Nanobody swaps against an archaeal MoaD/ThiS family protein

The starting design is a nanobody (VHH) that sits across helices and a neighbouring loop of its target, a MoaD/ThiS family protein from a Nitrososphaeria archaeon.

Target sequence: MQVLIGLLSRQDFLYGVAIIRGGLGGAYPLITVKTRYYAYLREVTGLREEEIALEEGSTVADLVEKLVKRYGEPLRRYILTEDMELRPNIAVAVNGVKVSEEPLRKTLREGDTVVILPPISGGT

Starting design: QVQLVESGGGLVRTGGSLRLSCAASGSLSDFSYFKWYRQAPGLQREWIATILDGDTINYASSVEGRFTGSRENEETVYLYLNNLEPEDTAVYYCEVSSLSAREGYWGQGTQVTVSS

The two are predicted to dock like this:
């Protein structure tokens, strides 16, 4: 019966640990958002889309920080300036709607679809 | 909360070198990068370097090639100042921040004075 001992995988352990964080300065329940990639971001990530787990109450900024940690400088320099500001020609859409003011501050909810729109031809 | 202490400033001659340190303490879990700034008398604060996770460091063009940042751990960063010139005379500040933070935390600064 060796198989029963193997049921406690790393994923089962990490899943349980992810729930421990709570309260002020701790972890909140997780939400899942979907990020869709186009143009250069598809090349950098190798994906058309990706599901990202975030703490409840997270913003687009929290999402971008996770993506920068995962994909590094190629993604960071495309989206952010060297002093870590969103580039003025980068747009963010949530559920098909462009966020016109302070896109990094937009709060995300379970099931949201986020698109980060790179510089486009003919625009600014 | 978060406290930052810069150190390592001092008086050096033109062409000299210094190592600045920034030590952070407190709850750092919501912060992901350090920045170095400097402010000369009568001027606005100037960004000079950003230190990211994974050993990525970005520099302002005014200091690139002469200044080198490094990260010792999650709480401590350095800024190596080489080939110093009188124009580098300023108070040097460290900030810890993140994209999600509305404001970062700052230290009190450390004075660097470069004499002829």
């Amino acid at each position: 019966m060796q198989v029963l001992i193997g049921l406690l995988s790393r994923q089962d352990f990490l899943y349980g640990v992810a729930i421990i964080r709570g309260g002020l300065g701790g972890a909140y329940p997780l939400i899942t958002v979907k990020t869709r990639y186009y143009a250069y971001l598809r090349e950098v990530t190798g994906l058309r889309e990706e599901e990202i787990a975030l703490e409840e109450g997270s913003t687009v900024a929290d999402l971008v920080e996770k993506l920068v940690k995962r994909y590094g400088e190629p993604l960071r320099r495309y989206i952010l300036t060297e002093d870590m500001e969103l580039r003025p020609n980068i747009a963010v859409a949530v559920n098909g709607v462009k966020v016109s003011e302070e896109p990094l501050r937009k709060t995300l909810r379970e099931g949201d679809t986020v698109v980060i729109l790179p510089p486009i031809s003919g625009g600014t | 909360q978060v406290q930052l202490v810069e150190s390592g400033g001092g008086l050096v001659r033109t062409g000299g070198s210094l190592r600045l340190s920034c030590a952070a303490s407190g709850s750092l879990s919501d912060f992901s990068y350090f920045k170095w700034y400097r402010q000369a008398p009568g001027l606005q604060r100037e960004w000079i370097a950003t230190i990211l996770d994974g050993d990525t460091i970005n520099y302002a063009s005014s200091v690139e090639g002469r200044f080198t940042g490094s990260r010792e751990n999650e709480e401590t960063v350095y800024l190596y100042l080489n080939n110093l010139e009188p124009e580098d005379t300023a108070v040097y500040y460290c900030e810890v921040s993140s994209l999600s933070a509305r404001e970062g935390y700052w230290g009190q600064g450390t004075q660097v004075t470069v004499s002829s």

All structures and binding effects here come from computation, not experiment. Residues are numbered sequentially along each chain, not by an antibody scheme.

In the binder's CDR3, Leu99 nestles against target Ala61, Val64, Glu65, Leu80 and Met84, while the CDR3 backbone hydrogen-bonds to target Glu65 and Arg105. Binder Tyr33 and Leu52 also meet Met84. Binder Trp47 lies against the target loop at Glu82 and Asp83, whose backbone forms hydrogen bonds with binder Thr50 and Lys35. Each round makes a swap in the current lead, the best binder so far, and is judged against it.

1. Problem: What does Tyr33Met in CDR1 do? Solution: Computed binding goes down sharply. Tyrosine rests against target Met84, whereas the methionine variant has no reliable pose. A flexible chain may be a poor substitute for the broad, rigid ring.

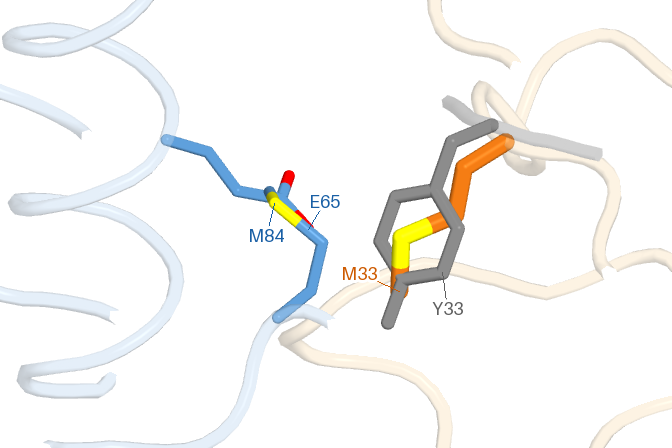
Tyr33Met beside target Glu65 and Met84, with the old side chain gray, the new one orange and target residues blue. In every panel, a dashed line is a polar contact in that particular model; the text follows the consensus of the predictions, so the two can differ.

2. Problem: How does Asn58His in CDR2 fare? Solution: It is expected to enhance affinity and becomes the current lead. Asparagine lies against target Glu82; histidine keeps that contact, reaches target Arg76 and hydrogen-bonds to Glu73. The polar ring seems suited to this charged patch, although the pose shifts and binder Leu99 loses its backbone bond to target Glu65.

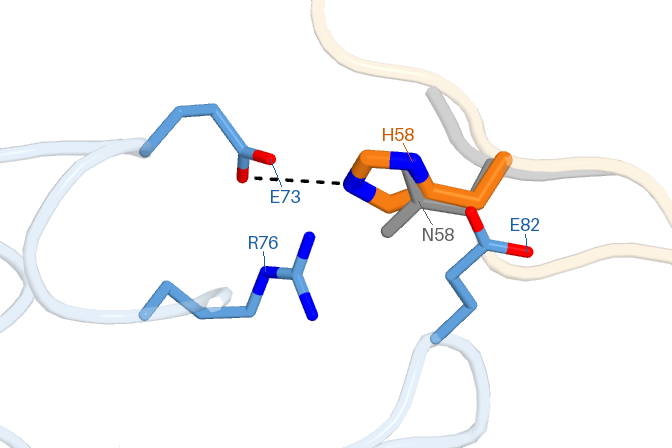
Asn58His with target Glu73, Arg76 and Glu82.

3. Problem: What follows from Thr56Tyr in CDR2? Solution: The variant scores far below the current lead. Threonine sits against target Glu73, but with tyrosine no dependable placement emerges. The large ring may not fit there.

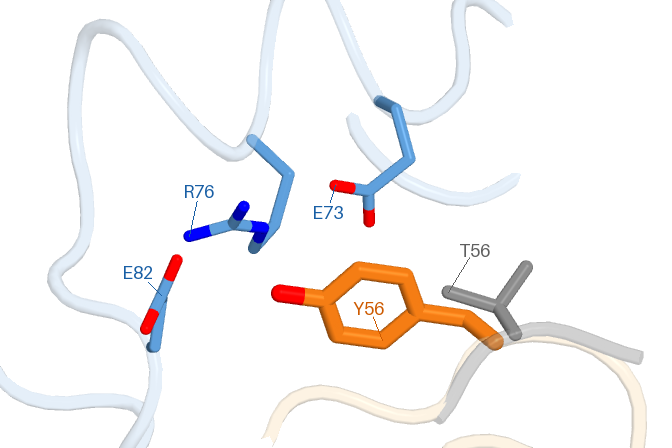
Thr56Tyr laid onto the earlier design's pose, with target Glu73, Arg76 and Glu82.

4. Problem: How does His58Tyr in CDR2 compare? Solution: It is expected to reduce affinity, so histidine stays. Tyrosine meets the same target residues and adds a hydrogen bond to Arg76, and binder Leu99 regains its bond to target Glu65. However, binder Thr56 loses target Glu73, and Leu99 loses target Ala61. Accommodating the larger ring may cost more than the new bonds return.

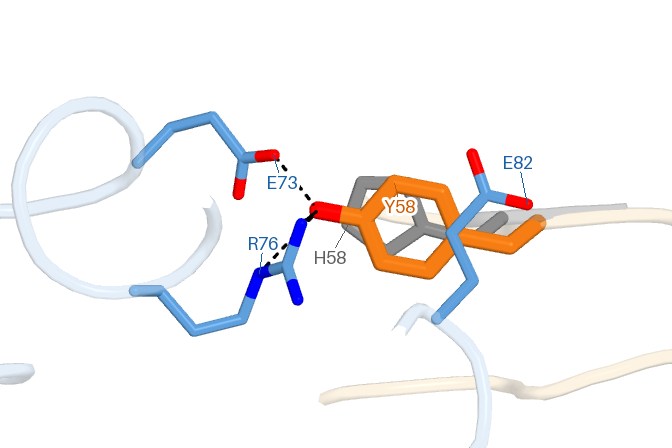
His58Tyr among target Glu73, Arg76 and Glu82.

5. Problem: What is the effect of Asp53Glu in CDR2? Solution: Computed binding is about level, and the swap is not kept. Either acid only grazes target Lys69, so the extra length appears to buy nothing.

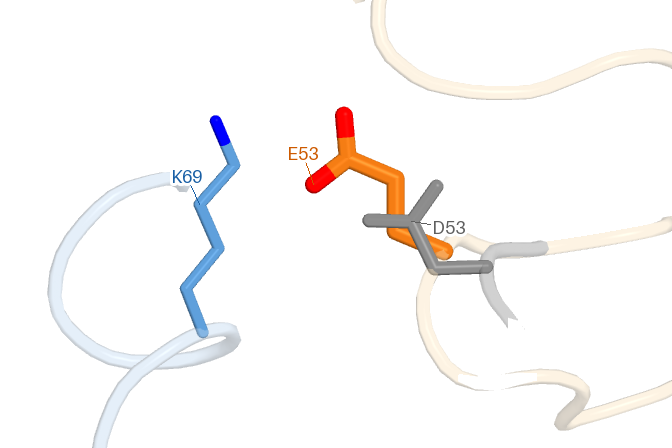
Asp53Glu near target Lys69.

6. Problem: What happens with Thr56Asn in CDR2? Solution: The predicted effect is neutral, and threonine stays. The pose shifts, and packing against target Glu73 gives way to a hydrogen bond with it. Compact polar residues seem acceptable where tyrosine is not.

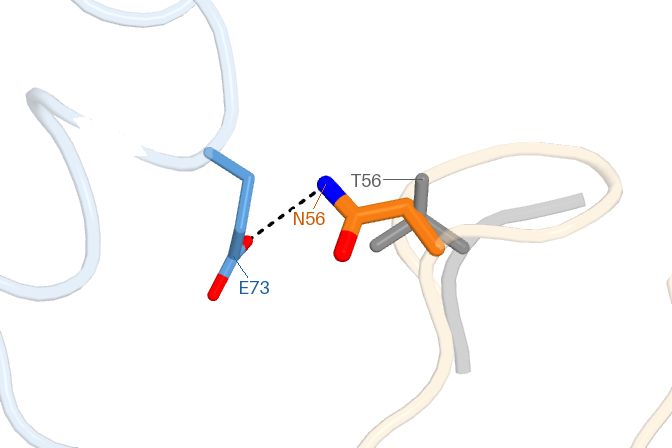
Thr56Asn beside target Glu73.

7. Problem: How does Thr50Ile in CDR2 turn out? Solution: It is expected to be a weaker binder. Threonine's hydrogen bond to the backbone of target Glu82 is replaced by contact with Asp83 and Met84. As the pose moves, binder Ser100 bonds to target Asp62 and binder Leu99 to target Glu65, while binder Arg102 loses a salt bridge to target Glu102. The missing hydroxyl is a plausible cause, though much changes at once.

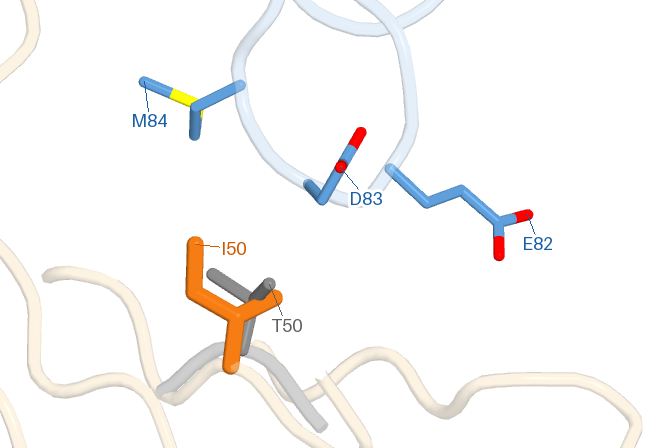
Thr50Ile with target Glu82, Asp83 and Met84.

8. Problem: What does Leu52Ile in CDR2 bring? Solution: Computed binding goes down. Both isomers touch target Met84, but binder Lys35 loses its packing against target Asp83, even as binder Leu99 regains its bond to target Glu65. Branching nearer the backbone may disturb the fit against the target loop.

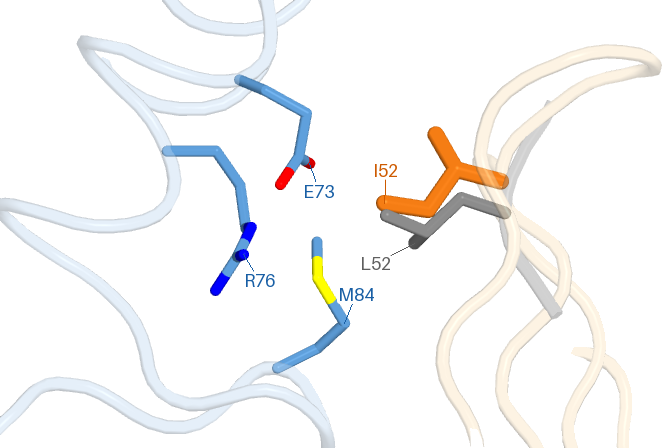
Leu52Ile with target Glu73, Arg76 and Met84.

9. Problem: Where does Tyr59Val in CDR2 leave the design? Solution: It scores about the same and is not carried forward. Tyrosine only skims target Glu82, and valine has no lasting contact, suggesting a peripheral position. The shifted pose trades binder Arg102's salt bridge for a hydrogen bond from binder Ser100 to target Asp62.

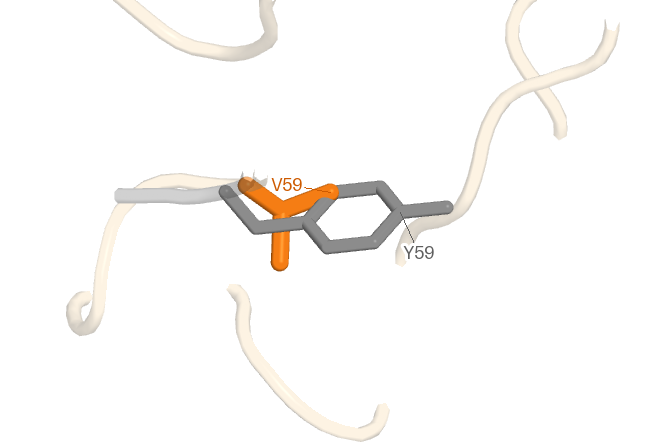
Tyr59Val with the old binder laid onto the new pose and no target residue close enough to draw.

10. Problem: What comes of Leu99Tyr in CDR3? Solution: The predicted effect is strongly negative. Leucine occupies the largely nonpolar patch around target Val64, Leu80 and Met84, while the tyrosine variant cannot be placed with confidence. Its longer, hydroxyl-tipped side chain probably exceeds the available room.

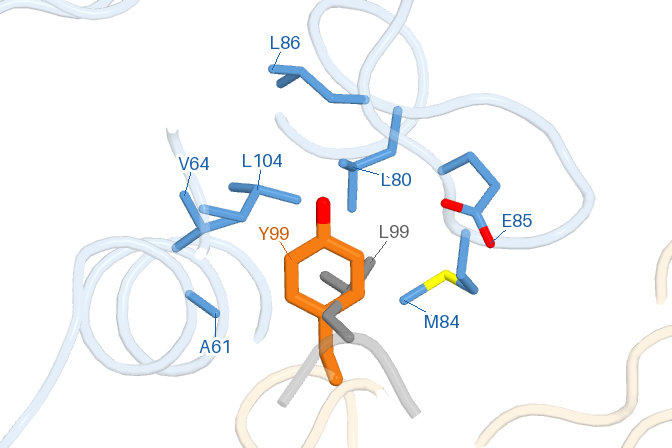
Leu99Tyr among target residues including Ala61, Val64, Leu80 and Met84.

11. Problem: How does Leu52Asn in CDR2 perform? Solution: It scores below the current lead. Leucine's contact with target Met84 disappears, and asparagine finds no steady partner. Binder His58 also loses its packing with target Arg76, though binder Leu99 regains its bond to target Glu65. Together with round 8, this suggests that both leucine's shape and its nonpolar character matter.

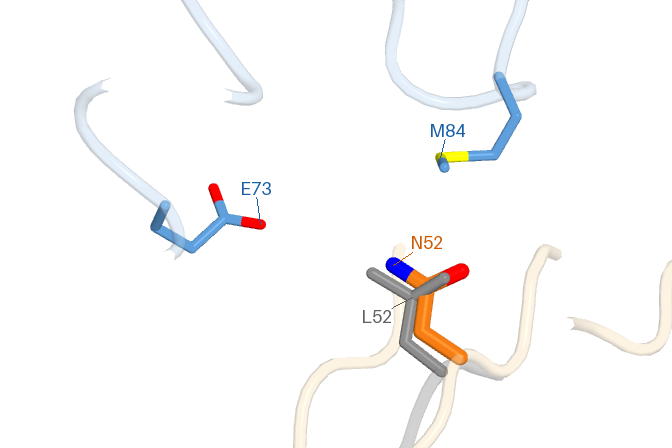
Leu52Asn near target Glu73 and Met84.

12. Problem: What does Thr50His in CDR2 do? Solution: It is expected to reduce affinity greatly. Threonine bonds to the backbone of target Glu82, whereas histidine yields no trustworthy pose. Histidine can also donate a hydrogen bond, so small size probably matters alongside polarity.

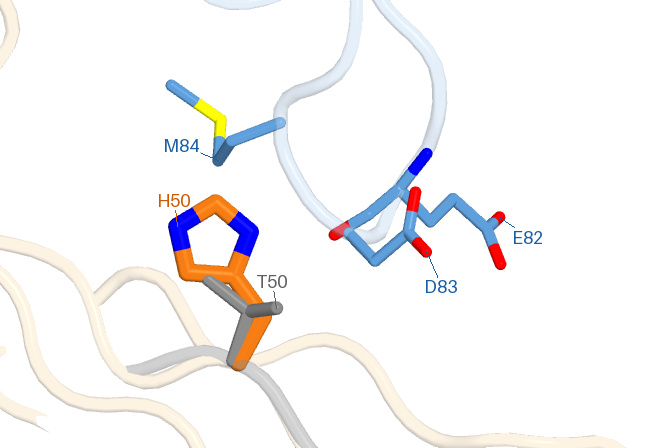
Thr50His laid onto the earlier design's pose, with target Glu82, Asp83 and Met84.

13. Problem: How does Ser32Pro in CDR1 fare? Solution: The predicted effect is negative. Serine hydrogen-bonds to target Glu65, which proline merely brushes. Binder Leu99 regains its bond to Glu65, but binder Lys35 loses packing against target Asp83. Proline has no donor group and restricts the backbone, and either could contribute.

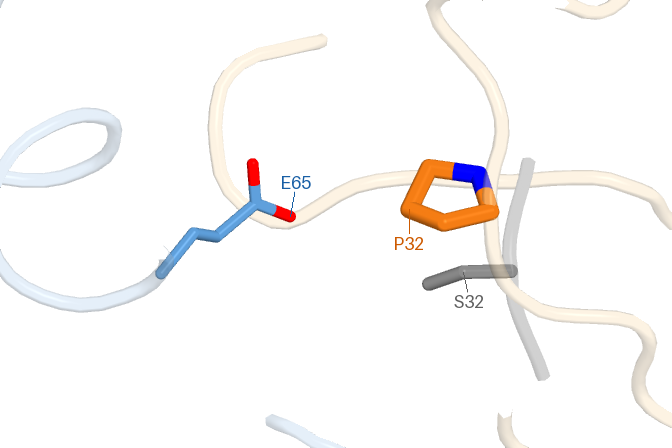
Ser32Pro beside target Glu65.

14. Problem: What happens with Ala101Met in CDR3? Solution: Computed binding goes up, making this the current lead. Alanine's backbone bond to target Arg105 is lost, and methionine hardly reaches that residue. The pose shifts, however: binder Phe31 meets target Lys69, and binder Ser98 and the Leu99 backbone bond to target Glu65 as binder Ser32 lets go. The benefit seems to come indirectly, from this reseating.

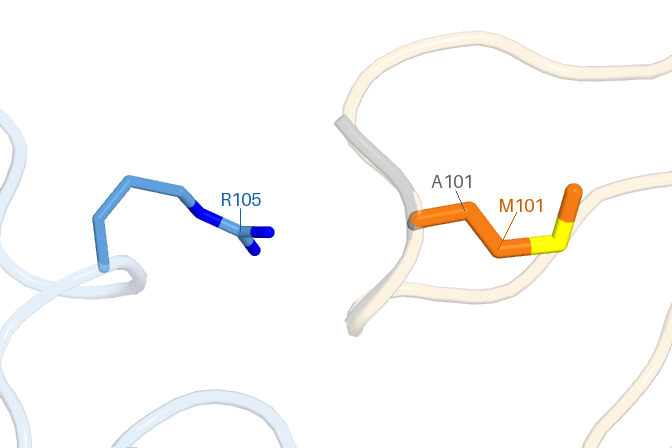
Ala101Met near target Arg105.

15. Problem: What follows from Phe31Tyr in CDR1? Solution: The variant scores above the current lead and replaces it. Both rings lie along target Glu65, Lys66 and Lys69. A hydroxyl may suit these charged surroundings, but the unchanged contacts do not explain the gain.

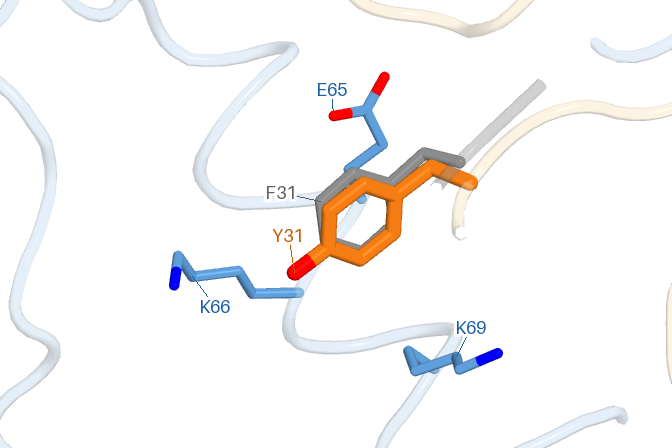
Phe31Tyr with target Glu65, Lys66 and Lys69.

16. Problem: How does Thr50Leu in CDR2 compare? Solution: It is expected to be a weaker binder. Leucine touches target Met84 but gives up the backbone bond to Glu82, and binder His58 no longer packs against target Arg76. As with isoleucine, nonpolar contact apparently cannot repay the lost hydrogen bond.

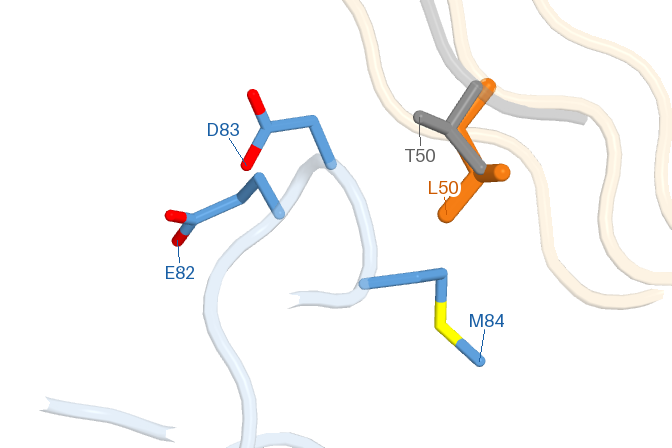
Thr50Leu with target Glu82, Asp83 and Met84.

17. Problem: What is the effect of Ser100Val in CDR3? Solution: Computed binding goes down steeply. In the current lead, serine bonds to target Glu65 through both backbone and side chain. Valine instead leans on target Ala61 and Asp62, and binder Tyr31 loses target Lys66. The small hydroxyl side chain likely helps secure CDR3 around Glu65.

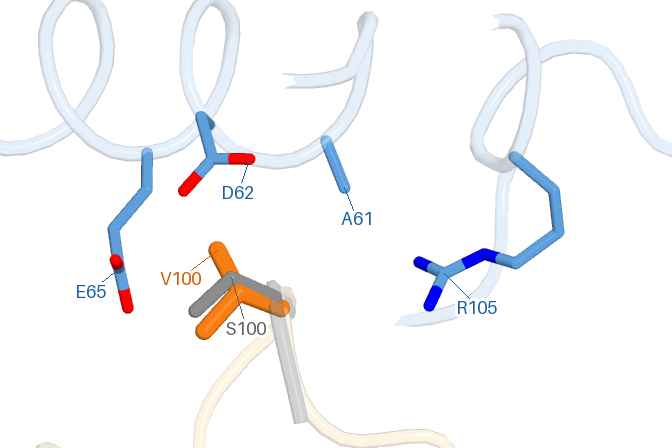
Ser100Val with target Ala61, Asp62, Glu65 and Arg105.

18. Problem: What does Leu99Gln in CDR3 bring? Solution: It scores far below the current lead. Glutamine keeps the backbone bonds to target Glu65 and Arg105, still touches Leu80 and adds a bond to the backbone of Met84. Yet it loses leucine's packing against target Val64 and Met84, suggesting that a fitted hydrophobic group matters more here than an extra polar bond.

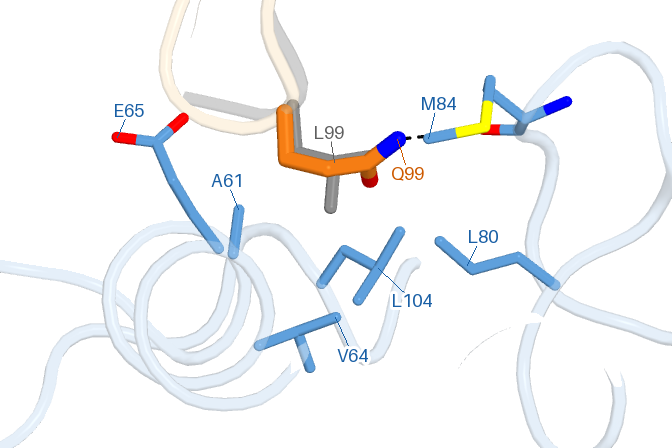
Leu99Gln among target Ala61, Val64, Glu65, Leu80, Met84 and Leu104.

The best design overall is Phe31Tyr/Asn58His/Ala101Met. It is expected to be a much stronger binder than the start, and its interface is modelled with confidence.

Final design: QVQLVESGGGLVRTGGSLRLSCAASGSLSDYSYFKWYRQAPGLQREWIATILDGDTIHYASSVEGRFTGSRENEETVYLYLNNLEPEDTAVYYCEVSSLSMREGYWGQGTQVTVSS

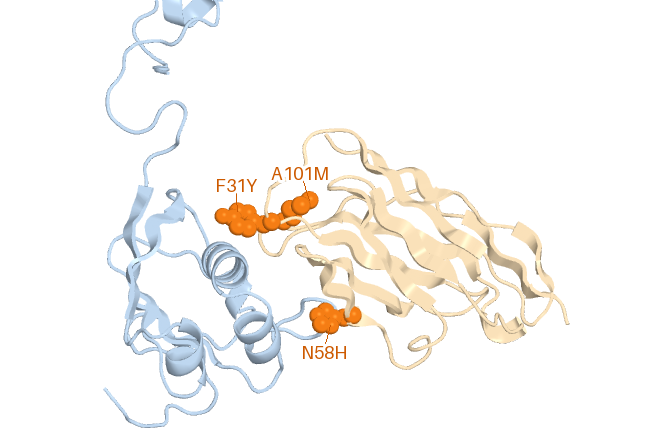
The whole final complex, with the target pale blue, the binder pale orange and the side chains that differ from the start as orange spheres.

Against this target, the predictions favor a fitted nonpolar centre: binder Leu99 against target Val64, Leu80 and Met84, with binder Tyr33 and Leu52 also covering Met84. Around it they favor small hydroxyl side chains, binder Thr50 for the backbone of target Glu82 and binder Ser100 for target Glu65. Binder Lys35 and Trp47 also hold the target loop, though neither is varied here.

On the charged edges, the predictions prefer polar rings: binder His58 by target Glu73, Arg76 and Glu82, and binder Tyr31 along target Glu65, Lys66 and Lys69. They also favor methionine at binder position 101, apparently for its effect on the pose, and are indifferent to the swaps tried at 53 and 59. They argue against bulky or nonpolar replacements at 50, tyrosine at 56, 58 or 99, polar amides at 52 or 99, isoleucine at 52, methionine at 33, proline at 32 and valine at 100.